Mutating a minibinder against the human ORC1 BAH domain

The target is the BAH domain of human origin recognition complex subunit 1: IHIQIGQFVLIEGDDDENPYVAKLLELFEDDSDPPPKKRARVQWFVRFCEVPACKRHLLGRKPGAQEIFWYDYPACDSNINAETIIGLVRVIPLAPKDVVPTNLKNEKTLFVKLSWNEKKFRPLSSE

The starting binder is: QRYRVRFDGEEYEVSEADTDFSLTIERSVDSDGIRIVRLTFRADGRSVTHLSRTPPDDLAARPR

The two are predicted to dock like this:
């Protein structure tokens, strides 16, 4: 796969059917402990199913089938093994007034309208 | 938004609109069944390739 920095990637985890989604921010080699390790720094997103079930009602509407959420949790470790990057995905940011599309023909495209911080869904960017 | 790339002792700051920076990831399996990941970084006329072998039980996990 061919990736530009700042693009969105799929990351392999324990659930092969629902790979993680993130934005690629940095790529670096960590050679503090031989052999050198290949690392990436990312901005995480969460799928609705990753939100704890008891908190999902906080959205106040049905999530779009292709909707994901900016993970706004600064303490989250964003350093991953670069070898876990398994694909590209298109992520389109939406304005607060936009309706989340339901275009099933393009399952490779995801939409982000809100952030999730473990407590609330908030607008993706505040002024 | 600002992005950083560090490869082979070099560090670059990349703007979101800068398309002169790219990463190619190629996955294969060697004759012993070991996953091989080839990372090729291209930055402003420079290209650096890194090859990694990761045993299946050494997969990174999301840290949540």
């Amino acid at each position: 796969i061919h990736i530009q920095i700042g693009q969105f990637v799929l990351i392999e985890g324990d659930d092969d059917e629902n790979p993680y989604v993130a934005k690629l921010l940095e790529l670096f080699e960590d050679d503090s402990d031989p052999p050198p390790k290949k690392r990436a720094r990312v901005q995480w997103f969460v799928r609705f199913c990753e939100v704890p079930a008891c908190k999902r009602h906080l959205l106040g509407r049905k999530p779009g089938a292709q909707e994901i959420f900016w993970y706004d949790y600064p303490a989250c470790d964003s350093n991953i093994n670069a070898e876990t990057i398994i694909g590209l995905v298109r992520v389109i940011p939406l304005a607060p007034k936009d309706v989340v599309p339901t275009n099933l023909k393009n399952e490779k495209t995801l939409f982000v309208k809100l952030s999730w911080n473990e407590k609330k869904f908030r607008p993706l960017s505040s002024e | 938004q600002r992005y950083r790339v560090r490869f082979d002792g070099e560090e670059y700051e990349v703007s979101e609109a800068d398309t002169d920076f790219s990463l190619t990831i190629e996955r294969s399996v060697d004759s012993d069944g070991i996953r091989i990941v080839r990372l090729t970084f291209r930055a402003d006329g420079r290209s650096v390739t890194h090859l990694s072998r990761t045993p299946p039980d050494d997969l990174a996990a999301r840290p949540r």

Every structure and outcome here reflects how a prediction model sees the interface, and none comes from a laboratory measurement.

What do the binder mutations F21M and P63Q do together? Predicted binding is weaker, so the starting sequence remains the working design. Strand 3 loses an aromatic ring and the helix loses a proline, but the model cannot place either design reliably, so contacts offer no explanation.

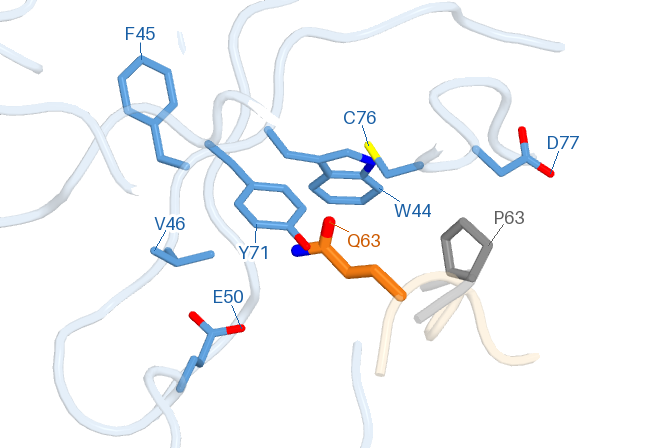
P63Q near target Y71, C76 and D77, with the old side chain gray, the new one orange and target residues blue. Throughout, dashed lines are the polar contacts of just the one model drawn; the text goes by what most predictions agree on, which may be fewer bonds.

How does I25L with V48A fare? The prediction hardly moves, and neither is kept. The mutations reshape a hydrophobic side chain on strand 3 and shorten one on strand 5, leaving the binder's placement uncertain.

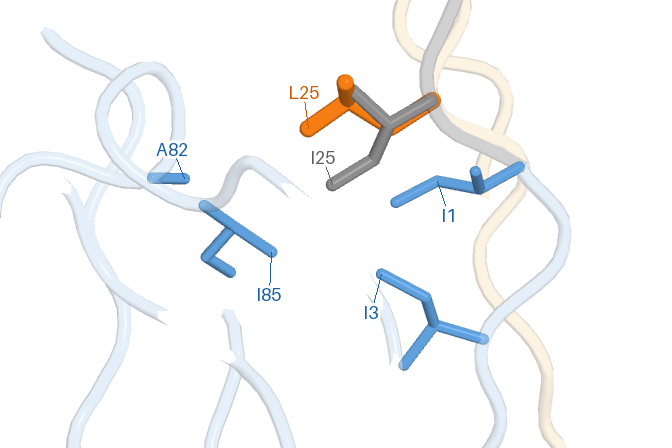
I25L beside target I1, I3, A82 and I85.

What if V5A accompanies P63Q? By the model, binding is about as likely as before, so the working design stands. A smaller side chain on strand 1 and a polar one in the helix yield no settled interface.

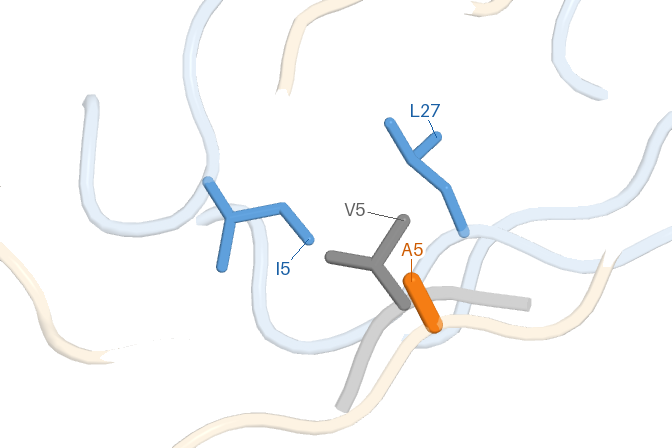
V5A with target I5 and L27.

Does R27Y with A60N change the outlook? This variant is less likely to bind, by the model, and is dropped. Strand 3 trades a positive charge for a ring and the helix gains an amide, with no dependable contacts to interpret.

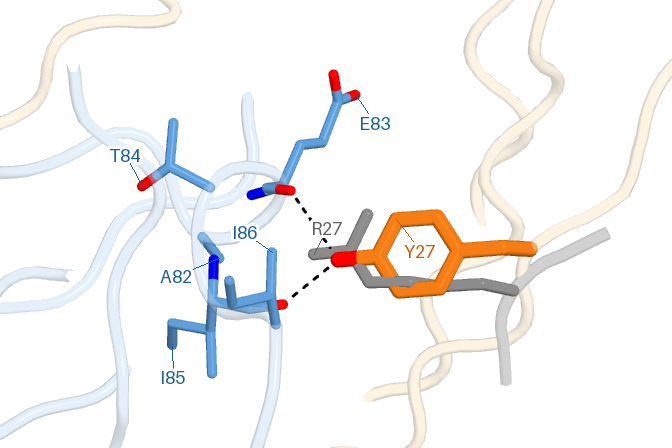
R27Y near target E83, I85 and I86.

What about R27M with R64Y? Predicted binding weakens, and both arginines stay. The variant removes positive charges from strand 3 and the binder's tail, but without a trustworthy pose the cause is unclear.

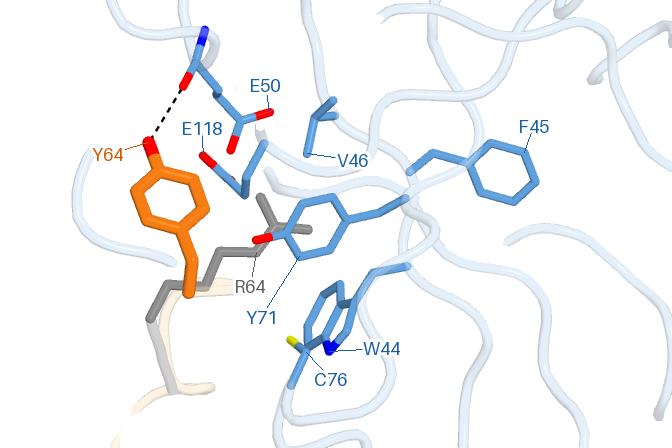
R64Y near target W44, F45 and Y71.

What follows from F7L and H50D? The model rates binding less likely, and the pair is set aside. Strand 1 loses a ring and strand 5 gains a negative charge; either could matter, as the docking remains unresolved.

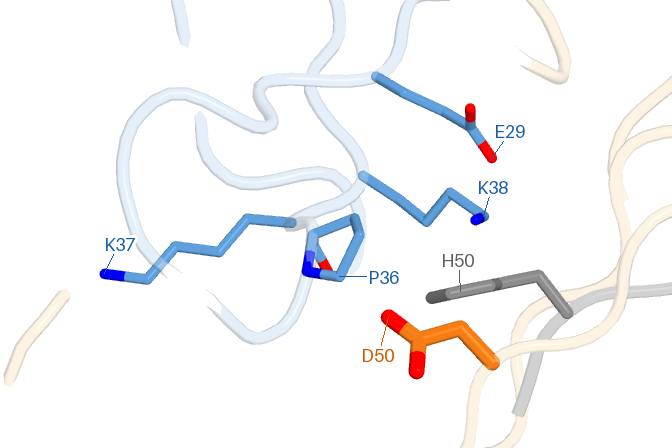
H50D with target E29, P36, K37 and K38.

How does H50Y do alongside I25L? Predicted binding is much the same, and nothing carries forward. A larger, hydroxyl-bearing ring on strand 5 leaves this variant without a definite position on the target.

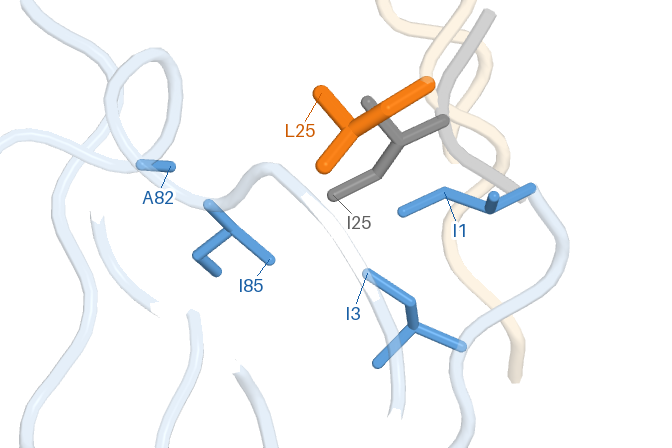
I25L among target I1, I3 and I85.

What does I25L do alone? It makes no real difference to the prediction, so isoleucine stays. Moving the side chain's branch point preserves its size and hydrophobicity, and no reliable contacts emerge.

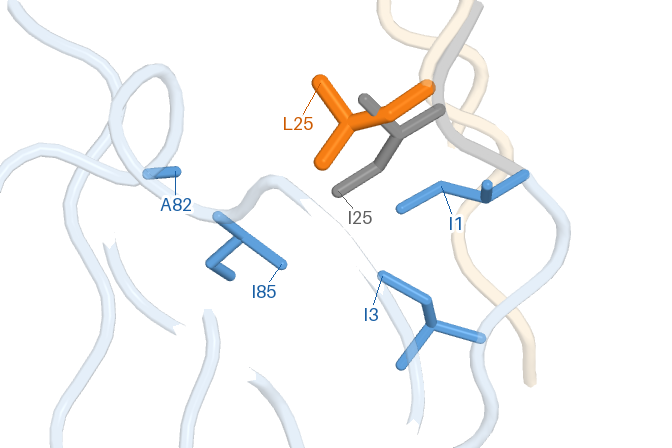
I25L with target I1, I3, A82 and I85.

And I25L combined with P63Q? The result is again level with the working design, which is retained. Placement is still uncertain. Since P63Q adds nothing here, F21M is the likelier cause of the first variant's decline, though it is never tested alone.

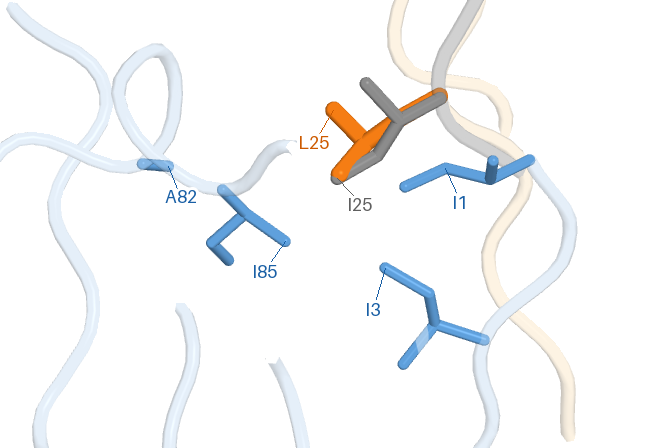
Target I1, I3, A82 and I85 around I25L.

What happens with T19P and H50F? Predicted binding is far stronger, and this becomes the working design. The binder now takes a defined position, in which its F50, on strand 5, rests against target K38, while its loop residue P19 only grazes target Q4.

A phenyl ring can lie along the hydrocarbon part of a lysine, and proline may stiffen the loop into a useful shape. Neither mutation is isolated. The similar ring of H50Y brought no gain earlier, so aromatic character alone seems insufficient: either tyrosine's hydroxyl interferes or the proline contributes.

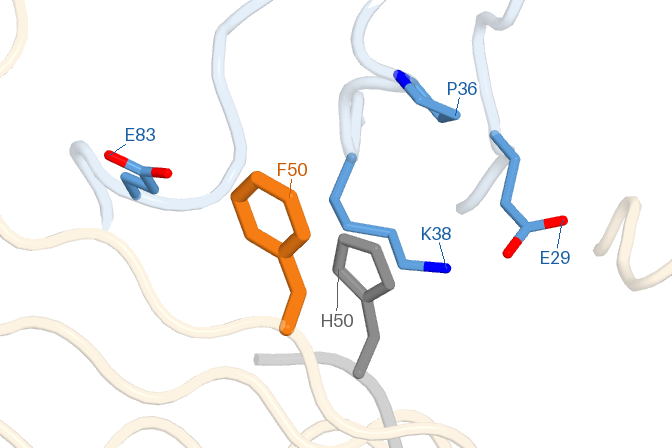
H50F with target E29, P36, K38 and E83.

How does this design respond to V14I and R27Y? It becomes far less likely to bind, by the model, and both are rejected. Binder V14, on strand 2, had nestled against target I5, while binder R27 hydrogen-bonded to the backbone of target E83 and I85 and lay against I86. The variant has no dependable pose. Tyrosine cannot reproduce arginine's spread of hydrogen-bond donors, a plausible cause, although the bulkier isoleucine could also crowd its site.

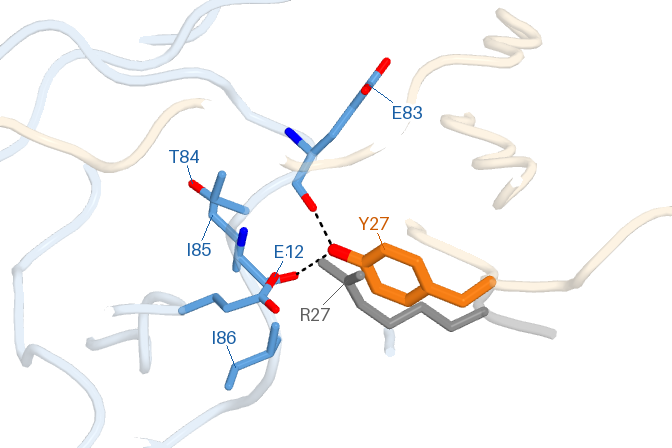
R27Y beside target E12, E83, I85 and I86.

What is the effect of F41D alone? Predicted binding is much weaker, so phenylalanine stays. Binder F41, on strand 4, had pressed against target L27; with aspartate, the model no longer places the binder reliably. Burying a charge beside a leucine is probably costly, and losing the ring may also disturb the binder's own fold.

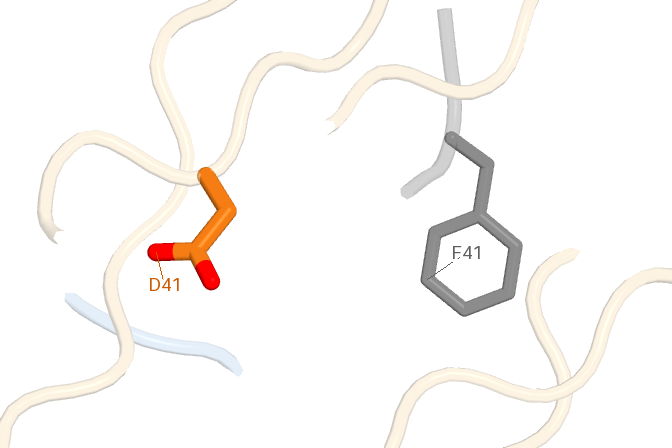
F41D, with the old binder laid onto the new pose.

What comes of R2F and Y3L on strand 1? The model finds binding less likely, and the variant is discarded. Binder R2 only brushed target L25, and F2 does little more at Q7 and L25. Binder Y3, however, lay against target I5, G6, K23 and L25 and hydrogen-bonded to K23. Its leucine replacement meets target L24, L25 and E26 as the pose shifts.

Binder Q1 leaves target L25 to hydrogen-bond with K23, binder V5 moves from target I5 to L27, and binder R4 approaches the like charge of target R41. This suggests that the tyrosine helps hold the strand in position, although R2F may share responsibility.

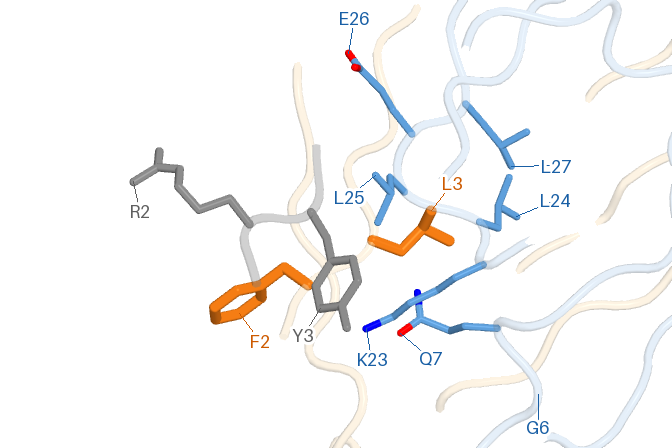
Y3L and R2F with target G6, Q7, K23, L25 and E26.

Where do T24I and L59K lead? Predicted binding is essentially unchanged, and neither is adopted. On strand 3, binder residue 24 exchanges a hydrogen bond to target H2 for packing, while binder S22 picks up both kinds of contact with that histidine. In the helix, binder residue 59 gives up touching target E12 for a salt bridge to D14.

Elsewhere, salt bridges from binder R4 and R35 to target E26 and E12, respectively, disappear, binder E16 leaves target G6, and binder E11 nears the similarly charged target E26. The gains and losses may simply cancel.

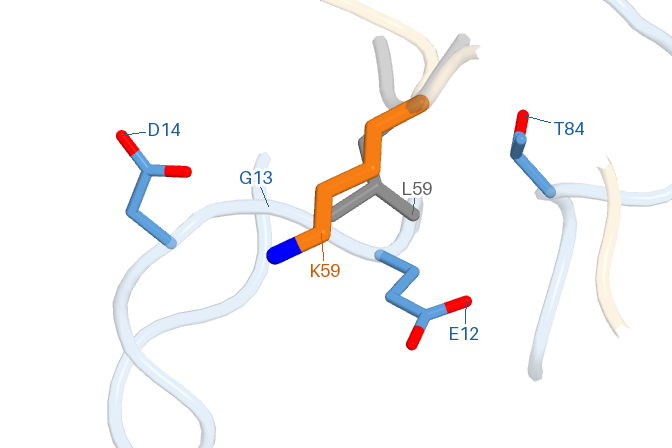
L59K near target E12, G13 and D14.

What if V5A and V48A are made together? Predicted binding is stronger, and both enter the working design. Binder V5 had leaned on target I5, whereas A5 lightly skims I5, E26 and L27. Binder residue 48 has no lasting target contact in either form. Binder L39 gains target A82, while binder R4 loses its salt bridge to target E26 and binder E16 leaves target G6.

Smaller side chains may let the sheet settle more comfortably, but the credit cannot be divided. Each mutation appeared earlier in a neutral pair, so their value may depend on an established pose.

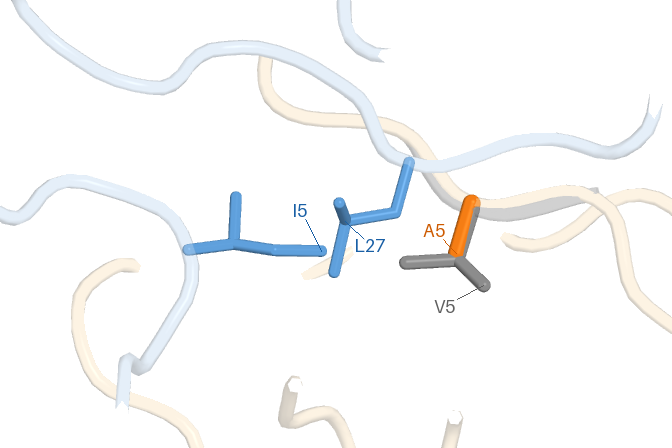
V5A beside target I5 and L27.

Does I34T on strand 4 matter? The variant is slightly more likely to bind, by the model, and is carried forward. Neither isoleucine nor the more polar threonine consistently reaches the target, and binder P63 loses its contact with target D77. The contacts do not explain this small gain.

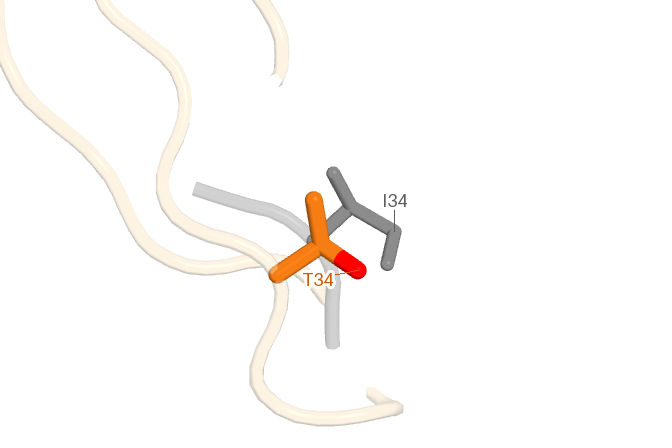
Close-up of the binder mutation I34T.

What does P63Q do on its own in this background? It strengthens predicted binding and joins the working design. Binder P63 had rested on target Y71 and C76, while Q63 makes no persistent contact. Elsewhere, binder R6 gains backbone hydrogen bonding with target E29, binder F7 meets that same glutamate, and binder F41 reaches target K38. Releasing the helix may let the strands seat better, which would fit the lack of benefit from P63Q before the binder had a defined pose.

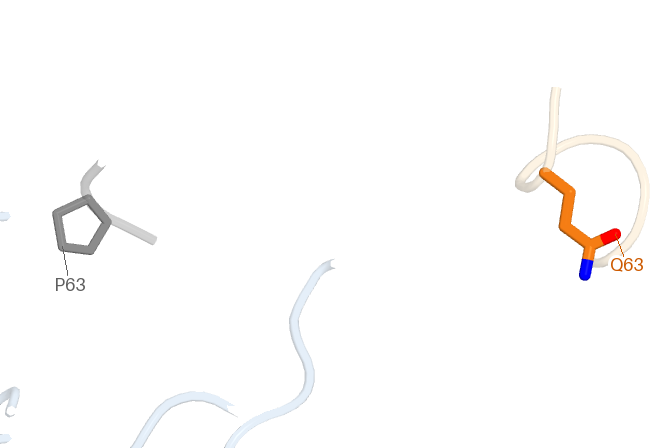
P63Q, with the old binder superimposed on the new pose.

How do L39Q and A61K fare? By the model, binding is far less likely, and the pair is rejected. Binder L39, on strand 4, had fitted against target K38, A82 and E83, whereas binder A61, in the helix, had no regular partner. The variant cannot be placed with confidence. A polar amide in leucine's packing site is the likelier problem, though the added lysine cannot be cleared.

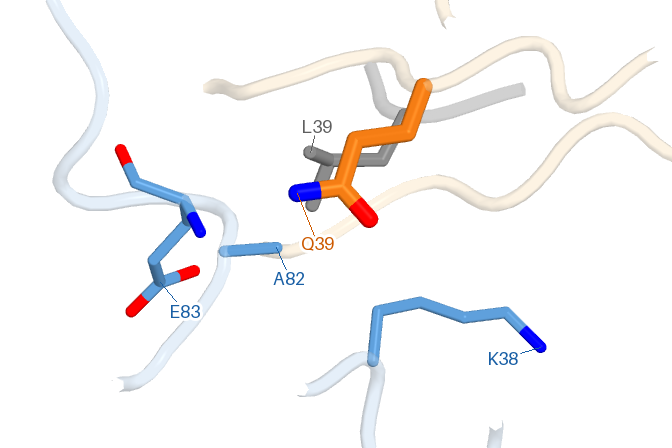
L39Q with target K38, A82 and E83.

What does I25V change? Predicted binding stays about level, so isoleucine is retained. Valine keeps the backbone hydrogen bonding and packing with target I1 but no longer reaches I3 or I85. Binder R6 and R27 gain salt bridges to target E26 and E12, respectively, and binder S52 settles against target E83, perhaps offsetting the lost hydrophobic contact.

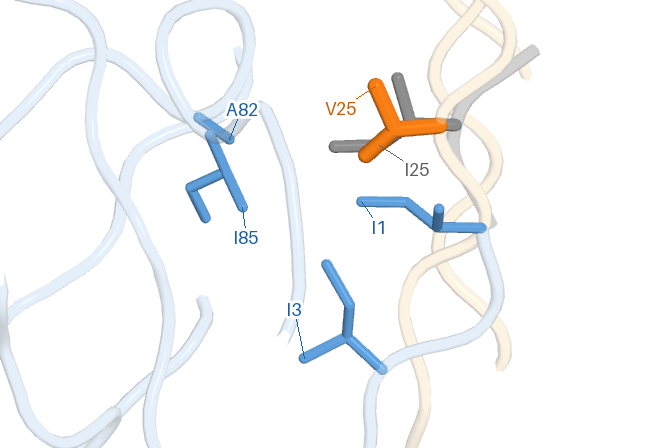
I25V beside target I1, I3, A82 and I85.

The best design overall carries V5A, T19P, I34T, V48A, H50F and P63Q. By the model, it is far more likely to bind than the starting design, and its interface is predicted with moderate confidence. Its sequence is: QRYRARFDGEEYEVSEADPDFSLTIERSVDSDGTRIVRLTFRADGRSATFLSRTPPDDLAARQR

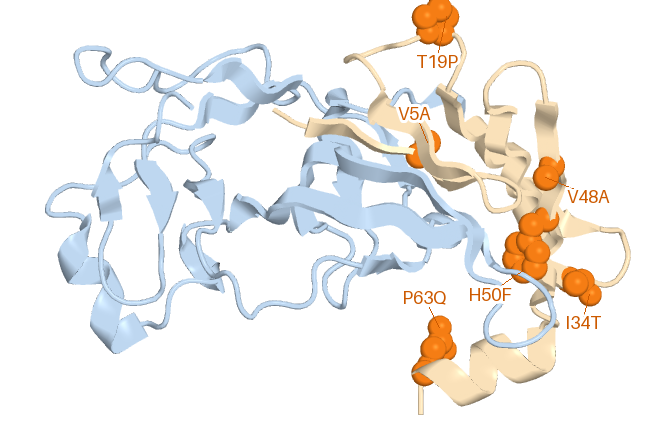
The final complex, with the target pale blue, the binder pale orange and side chains that differ from the start as orange spheres.

What, then, does this target want from a binder? The predictions favor backbone pairing along two stretches: binder R4 and R6 with target L25, L27 and E29, and binder I25, L23 and A17 with target I1, I3 and I5. Around these they favor hydrophobic side chains, with binder V14 on target I5, binder L39 on target K38, A82 and E83, binder F41 on target L27, F28, E29 and K38, and binder F50 on target P35, P36 and K38. They also favor a tyrosine at binder position 3 that both packs and hydrogen-bonds to target K23, and an arginine at binder position 27 for the backbone of target E83 and I85.

Binder position 25 tolerates valine. Once the pose is established, the model prefers alanines at binder positions 5 and 48, glutamine at 63 and, slightly, threonine at 34. The clearest thing to avoid is aspartate in place of binder F41. Variants with paired mutations also argue, less directly, against making binder L39 polar or giving up Y3 or R27.